The starting design is an 81-residue helical minibinder that lays its second and third helices against the N-terminal domain-containing transcription regulator TrmB protein of the DPANN group.

Target sequence: MEQDSIMIGIFGRTPALRVFDFLLDNNIFDYTKTDIAKGAGITRPTLYKIWDKFIKWGLVVKTRKINRTQLYKINLQSPIVKKVMEIEMKVSLQEIEPKRNNIMKPVAARL

Starting design: MSLLKQIIERLKEFDEAAVIYADLAVTLLIRKGYSEEGVEEWGQYAVYRYLRKRGYSEKDAKKIAEELIKAYLKVRKELEQ

Structure prediction before any mutation:
């Protein structure tokens, strides 16, 4: 049941955006890197190529270890993550109101 | 603690990402000059669209979006006072 996110629609199905979308869609849970790669539909080697940037830029946080395996989840407190969410919301609102360009006050028929 | 963090703490029954999206929608609509009624109506629709993308049924997405936006606006008003 998968629709491409707005970010993927704009910038393409890059491995990084697929990982980002998987983690955001499943933000309640933490995952191993193996599970993240599987959920994002990319290979483990592909994930390893980008993973250091996800850590470096604070897009994910370490949570716990199970049997010496580190788990991660999306960092909803990251300003970068929040900015991506904001872009998605802005585009969503534009898609809803193409005929109400430049609405300063809600003037829908019911007001 | 930021206003958003306080709202998230008060709305723990909702998915945290959904609460953040509600905050983003409401904030953007207020900036655009929507009335209180417009913010509630369009905020519900924006959250509804997000939930539909997550795979919620139309019925569940509509119900959750309505409940979330109403709760969010109540808590926000209480915290701003």
């Amino acid at each position: 049941m998968e629709q491409d996110s707005i970010m993927i629609g704009i910038f393409g199905r890059t491995p990084a955006l697929r990982v980002f979308d998987f983690l955001l869609d499943n933000n309640i849970f933490d995952y191993t890197k193996t599970d993240i790669a599987k959920g994002a539909g990319i290979t483990r080697p592909t994930l390893y190529k980008i993973w250091d940037k996800f850590i470096k830029w604070g897009l994910v946080v370490k949570t716990r270890k199970i049997n010496r395996t580190q788990l991660y989840k999306i960092n909803l407190q990251s300003p970068i993550v929040k900015k991506v969410m904001e872009i998605e919301m802005k585009v969503s609102l534009q898609e809803i109101e193409p005929k109400r360009n430049n609405i300063m006050k809600p003037v829908a028929a019911r007001l | 603690m930021s206003l958003l963090k306080q709202i998230i703490e008060r709305l723990k029954e909702f998915d945290e990402a959904a609460v953040i999206y509600a905050d983003l929608a409401v904030t953007l609509l207020i900036r655009k000059g929507y009335s209180e009624e417009g913010v509630e109506e369009w905020g519900q629709y924006a959250v509804y669209r997000y939930l539909r993308k997550r795979g919620y049924s139309e019925k569940d997405a509509k119900k959750i979006a309505e409940e979330l936006i109403k709760a969010y606006l109540k808590v926000r008003k209480e915290l701003e006072q």

All structures and effects on binding described here are computed, not measured.

On the binder's second helix, Ile20, Tyr21, Leu24, Ala25 and Leu28 cover a largely nonpolar strip around the target's Met85, Met89 and Leu93. On its third, Trp42, Tyr45 and Arg49 gather around target Ile96. Salt bridges join binder Arg49 to target Glu95 and binder Arg54 to target Asp25. Each round makes substitutions in the template, the best design so far, and is judged against it.

What happens when L28V and E41R are made together in the starting design?

Prediction: The variant is predicted to bind far more weakly, and the template stays. Binder Leu28 rests on target Met89, Lys90 and Leu93, while binder Glu41 has no lasting partner. The variant cannot be placed reliably on the target, so its contacts are unknown. Valine's short, branched side chain may suit the helix poorly, or the charge reversal may matter.

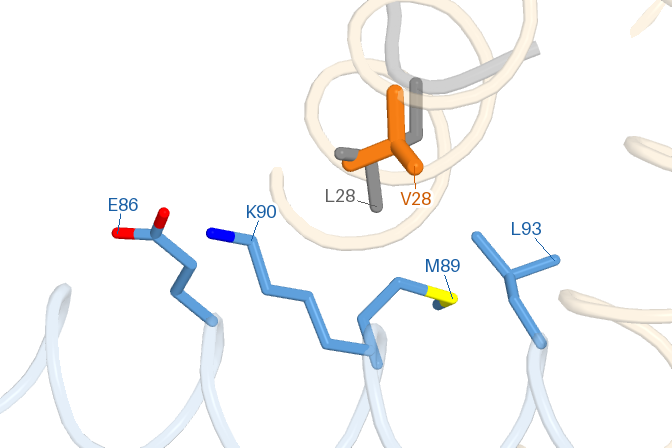
L28V beside target Glu86, Met89, Lys90 and Leu93, with the old side chain gray, the new one orange and the target's residues blue. In every panel, a dashed line is a polar contact in that particular model; the text counts only contacts that most of the models share.

What does A46L do on the third helix?

Prediction: Predicted affinity hardly moves, so alanine stays. Alanine touches target Met89, and leucine also reaches Ser92 and Leu93. Binder Lys32 and Trp42 pick up target Leu93, but binder Leu24 loses target Met89, so the extra bulk may only redistribute the packing.

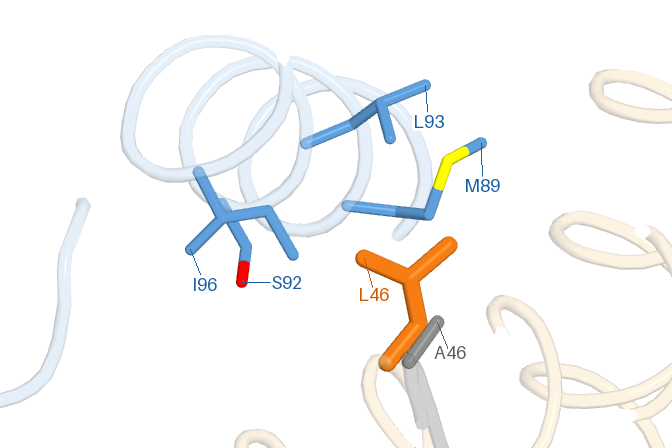
A46L with target Met89, Ser92, Leu93 and Ile96.

How does the neighboring substitution Y45E fare?

Prediction: It is predicted to improve binding and enters the template. Tyrosine and glutamate both lie against target Ile96, which suggests that the carbon stem of glutamate is enough here and a ring is unnecessary. The contacts do not explain the gain itself.

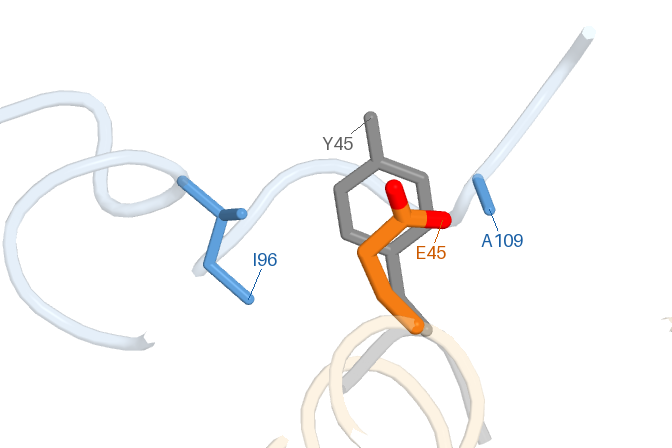
Y45E near target Ile96 and Ala109.

What follows from D15N, in the loop before the second helix?

Prediction: Predicted affinity rises, and the substitution is carried forward. Both side chains form a hydrogen bond with target Asn27. A neutral amide may make that bond at a lower cost, since a charged carboxylate is harder to strip of water.

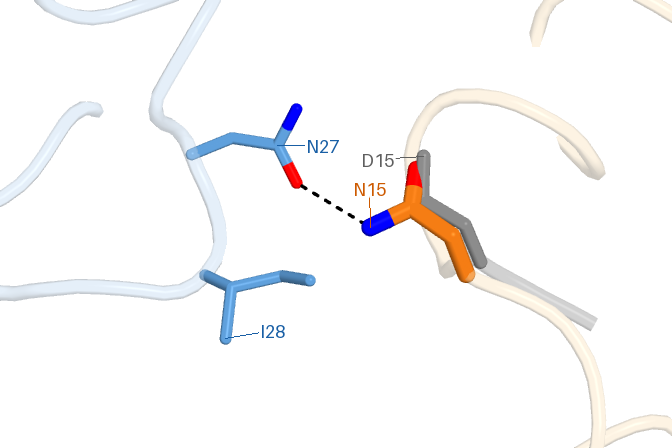
D15N beside target Asn27 and Ile28.

What if N15D is combined with L24N?

Prediction: This is a large predicted loss, and neither is kept. The restored aspartate only grazes target Asn27 and Ile28, without the hydrogen bond. Binder Leu24 spans target Met85, Glu86 and Met89, whereas asparagine misses Met85. A small polar group probably suits the methionines poorly, but the round also reverses D15N, so both substitutions may contribute.

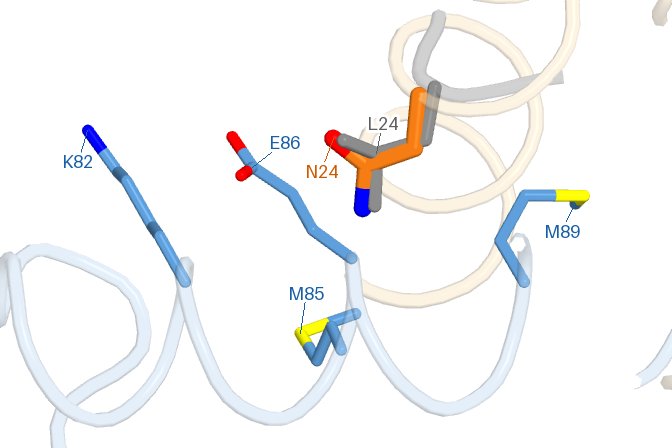
L24N facing target Lys82, Met85, Glu86 and Met89.

How do L28E and W42L perform as a pair?

Prediction: The variant is predicted to bind more tightly and becomes the template. Binder Glu28 keeps leucine's contacts with target Met89 and Leu93 but not Lys90, and binder Leu42 meets target Ile96 as tryptophan does.

The third helix gains elsewhere: Arg49 recovers a salt bridge to target Glu95 that lapses with D15N, Lys53 reaches target Ile6, and Arg54 reaches target Leu24. On the second helix, Tyr21 lets go of target Met85 and Glu88, and Ala25 of target Met89. The binder may be settling differently, and neither substitution can take the credit alone.

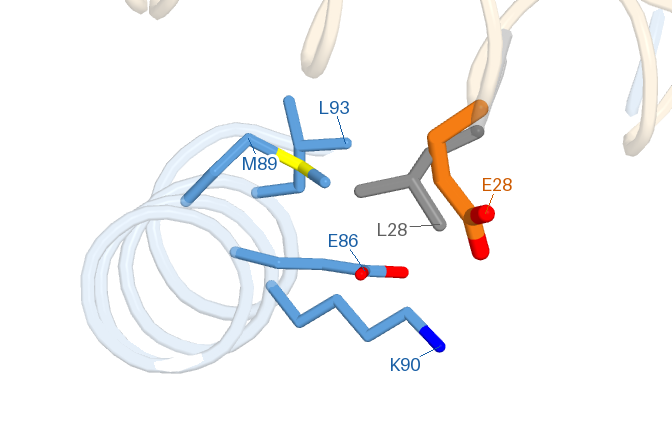
L28E with target Glu86, Met89, Lys90 and Leu93.

What is the effect of R49I?

Prediction: Binding is predicted to stay about the same, and arginine remains. It pairs with target Glu95 and leans on Ile96, while isoleucine only brushes Ser92 and Ile96. Binder Tyr21 regains target Met85, which may compensate, or the salt bridge may simply be worth little.

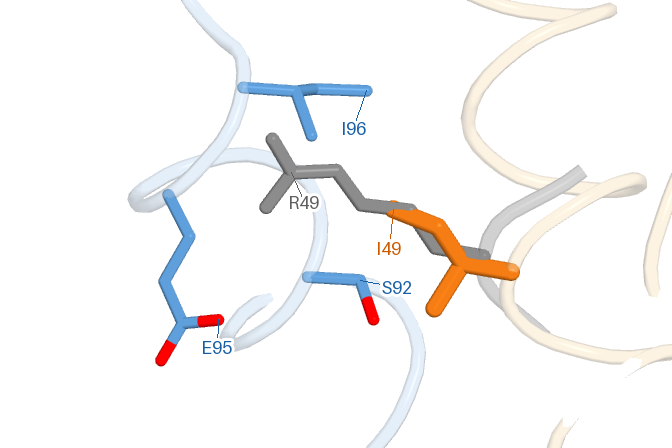
R49I near target Ser92, Glu95 and Ile96.

How does A46L behave on the present template?

Prediction: Again there is no clear predicted change, and it is left out. Alanine now skims target Leu93 and Ile96, and leucine sits against both, plus Ser92. Possibly offsetting this, binder Leu24, Glu28 and Lys32 lose their packing with target Met89, Leu93 and Glu97 respectively, and binder Glu28 nears the like-charged target Glu86.

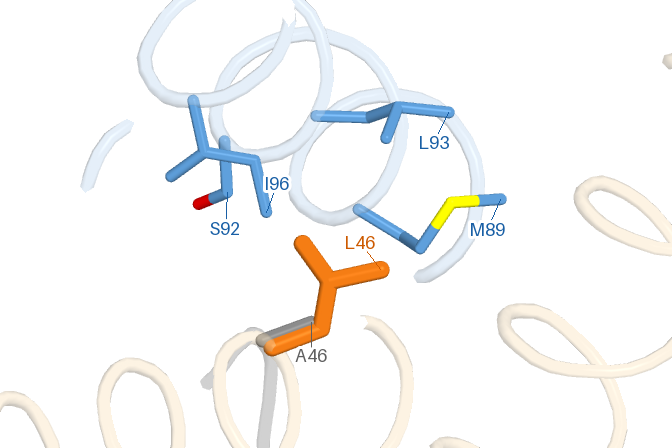
A46L among target Met89, Ser92, Leu93 and Ile96.

What about K5Q, on the first helix?

Prediction: Predicted affinity holds level, so lysine stays. Either side chain makes only glancing contact with target Gln77, which suggests that the charge matters little at this fringe.

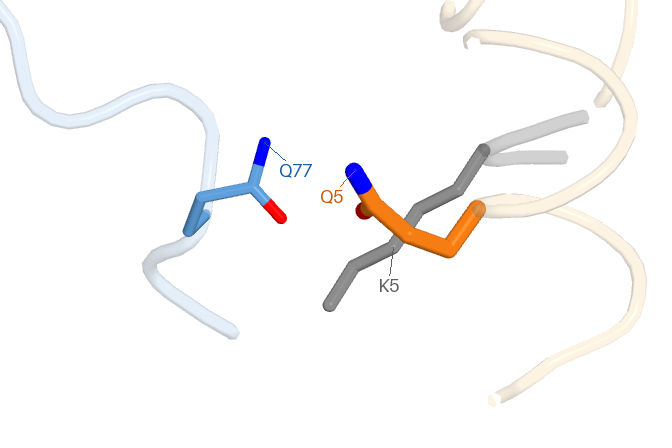
K5Q beside target Gln77.

What comes of L42Y?

Prediction: The variant is predicted to bind about as tightly as the template, which keeps leucine. Both residues rest on target Ile96, and binder Lys32 loses its packing against target Glu97. A ring seems to offer nothing extra here.

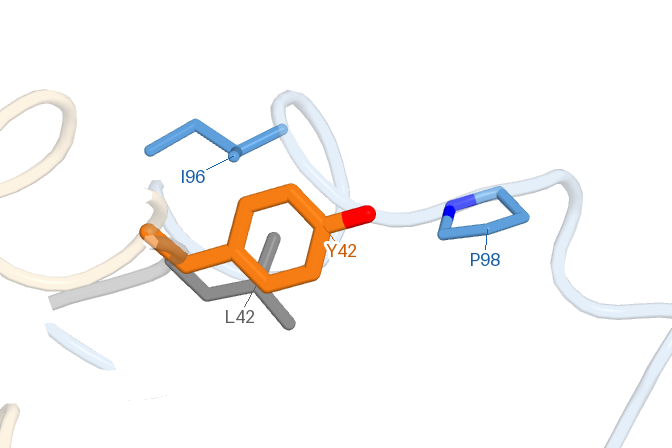
L42Y with target Ile96 and Pro98.

How does Y34H fare, in the loop between the second and third helices?

Prediction: There is no appreciable predicted gain or loss, and tyrosine is retained. Histidine preserves the hydrogen bond and packing with target Glu97 but gives up Pro106, so the proline contact appears dispensable.

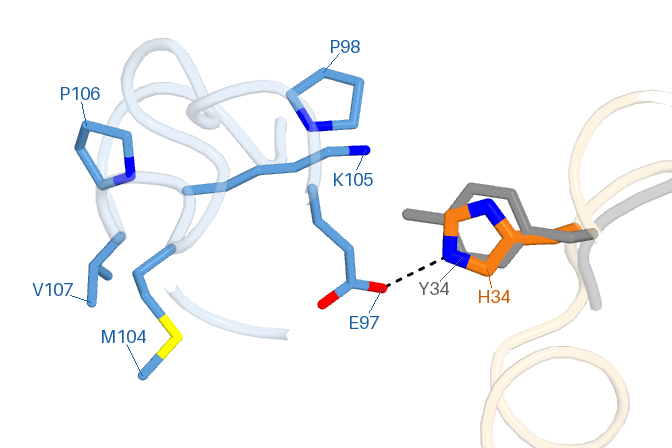
Y34H near target Glu97, Met104 and Pro106.

What does A17L do, early in the second helix?

Prediction: Predicted affinity falls sharply, and alanine stays. Alanine touches target Leu76, and leucine adds the target's Leu24, Asn27 and Met85. Elsewhere, binder Tyr21 and Leu42 gain target Met85 and Pro98, but binder Lys53 loses target Ile6 and binder Glu28 approaches the negative target Glu86. The local contacts do not explain the loss, though an unfavorable shift of the binder might.

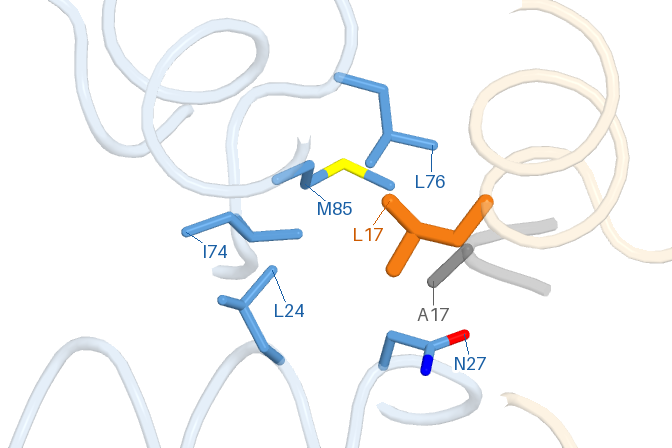
A17L among target Leu24, Asn27, Leu76 and Met85.

What happens with R52L?

Prediction: Binding is predicted to be essentially unchanged, and the template stands. Arginine just reaches target Gln3 and leucine finds no regular partner, so this position probably contributes little.

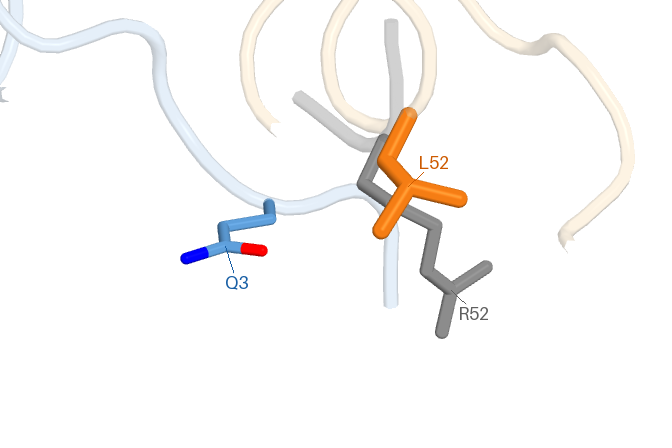
R52L near target Gln3.

What results from making Y21I and L24Y together?

Prediction: The pair is predicted to impair binding and is dropped. Binder Ile21 keeps tyrosine's contact with target Met89 and adds Met85, while binder Tyr24 keeps target Glu86 and Met89 but loses Met85. The binder's Ala25, Ala46 and Tyr50 gain packing as its Ile20, Glu28 and Tyr34 lose some. Tyrosine, like asparagine, may fit position 24 less well than leucine, but neither is tested alone.

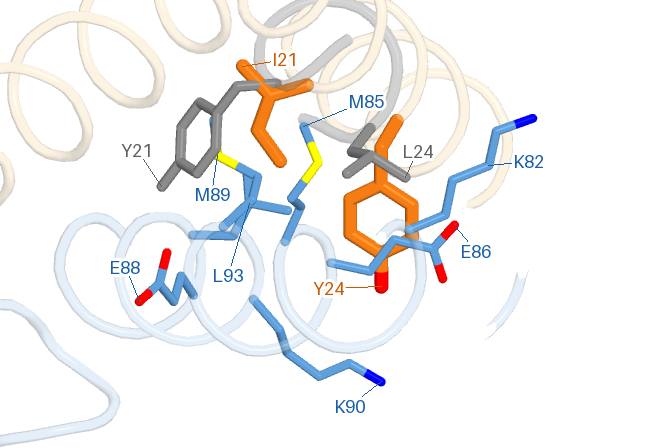
Y21I and L24Y with target Met85, Glu86, Glu88 and Met89.

How does K53M fare, late in the third helix?

Prediction: It brings a predicted gain and joins the template. Lysine touches target Ile6, whereas methionine nestles against Ser5, Ile6 and Glu88. A flexible, uncharged side chain plausibly fits this patch better, enough to outweigh a lost salt bridge between binder Arg54 and target Glu88.

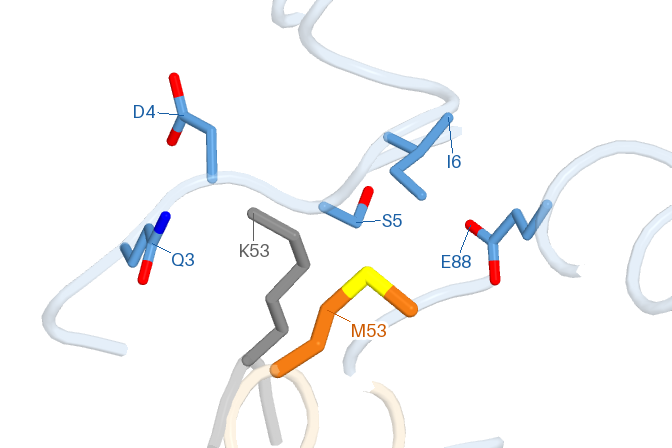
K53M beside target Ser5, Ile6 and Glu88.

What does A17L do with Met53 in the binder?

Prediction: This time predicted affinity is about level, and the template keeps alanine. Leucine again extends from target Leu76 to the target's Leu24, Asn27 and Met85, now with no contacts changing elsewhere. The two templates differ only by K53M, so methionine may help the binder hold its position and tolerate the bulk.

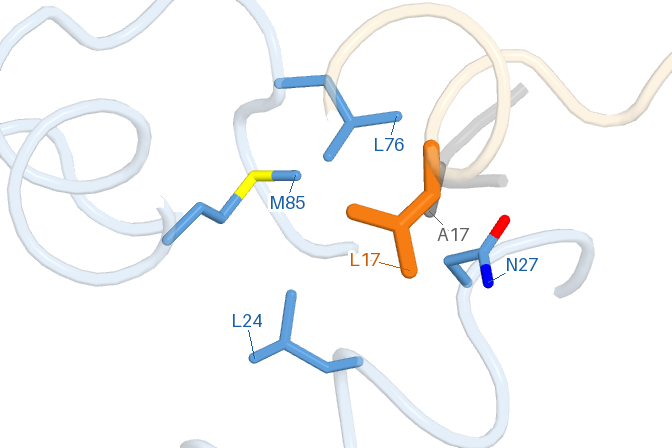
A17L with target Leu24, Asn27, Leu76 and Met85.

What is the effect of E41H?

Prediction: It is predicted to leave binding much as it is, and is not adopted. Neither side chain engages the target consistently. A salt bridge from binder Arg54 to target Asp21 disappears at no evident cost.

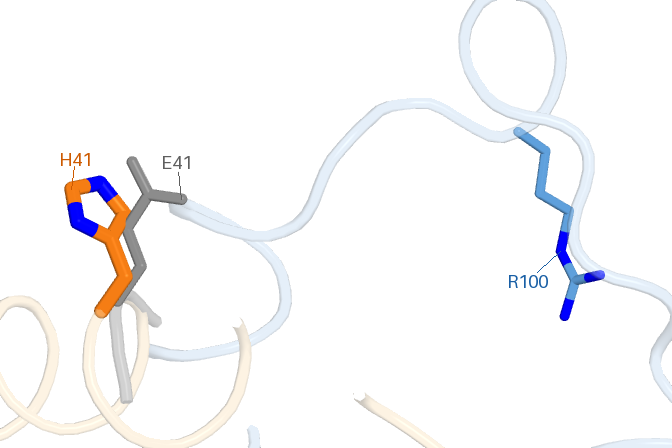
E41H and target Arg100.

How do K5Q and Y21F fare together?

Prediction: The variant is predicted to bind about equally well, so the template is unchanged. Where lysine only grazes target Gln77, glutamine now forms a hydrogen bond. Phenylalanine covers target Met89 as tyrosine does, suggesting that the hydroxyl is not needed in this template.

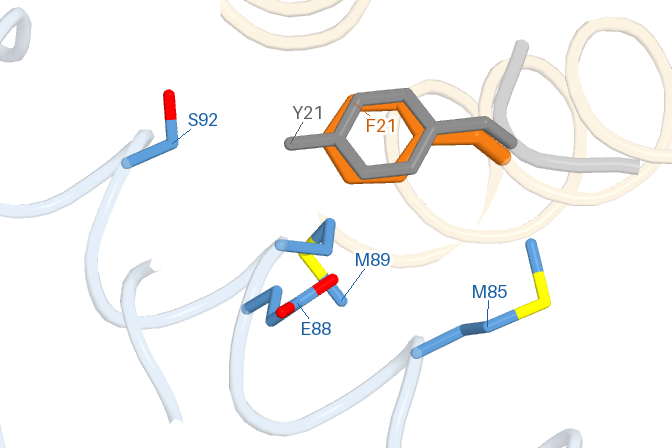
Y21F near target Met85, Glu88, Met89 and Ser92.

The best design of the series carries D15N, L28E, W42L, Y45E and K53M, and is predicted to bind far more tightly than the start.

Final design: MSLLKQIIERLKEFNEAAVIYADLAVTELIRKGYSEEGVEELGQEAVYRYLRMRGYSEKDAKKIAEELIKAYLKVRKELEQ

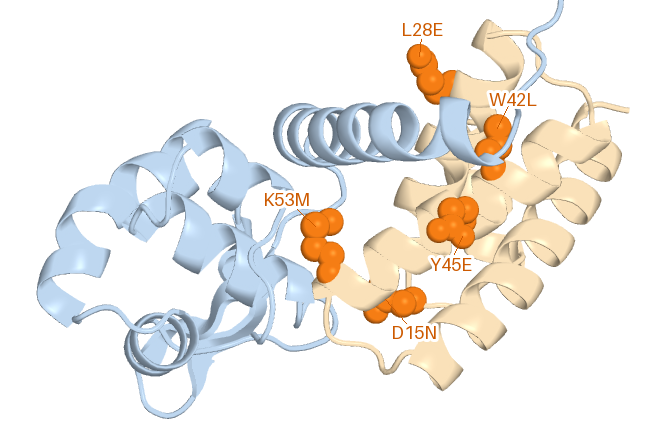
The final complex, with the target pale blue, the binder pale orange and the side chains that differ from the start as orange spheres.

What does this target want from a binder?

The predictions favor a mostly nonpolar second-helix face, with binder Ala17, Ile20, Tyr21 and Leu24 over target Leu76, Met85 and Met89. Around target Ile96, large rings appear unnecessary: the favored binder has Glu45, and Leu42 in combination with Glu28, which lies on target Met89 and Leu93. Uncharged residues are favored at two further sites, asparagine at 15 for target Asn27 and methionine at 53 for the patch around target Ile6.

Polar contacts complete the modelled interface: binder Glu16 with target Gln77, binder Lys32 and Tyr34 with target Glu97, and binder Arg54 with target Asp21 and Asp25. The bridge from binder Arg49 to target Glu95 seems optional.

The predictions argue against L28V with E41R, and against the pairs that put asparagine or tyrosine at binder position 24. They also give no reward for bulk alone: leucine at 46 adds contacts without a predicted gain, and leucine at 17 is neutral or very costly, depending on the template.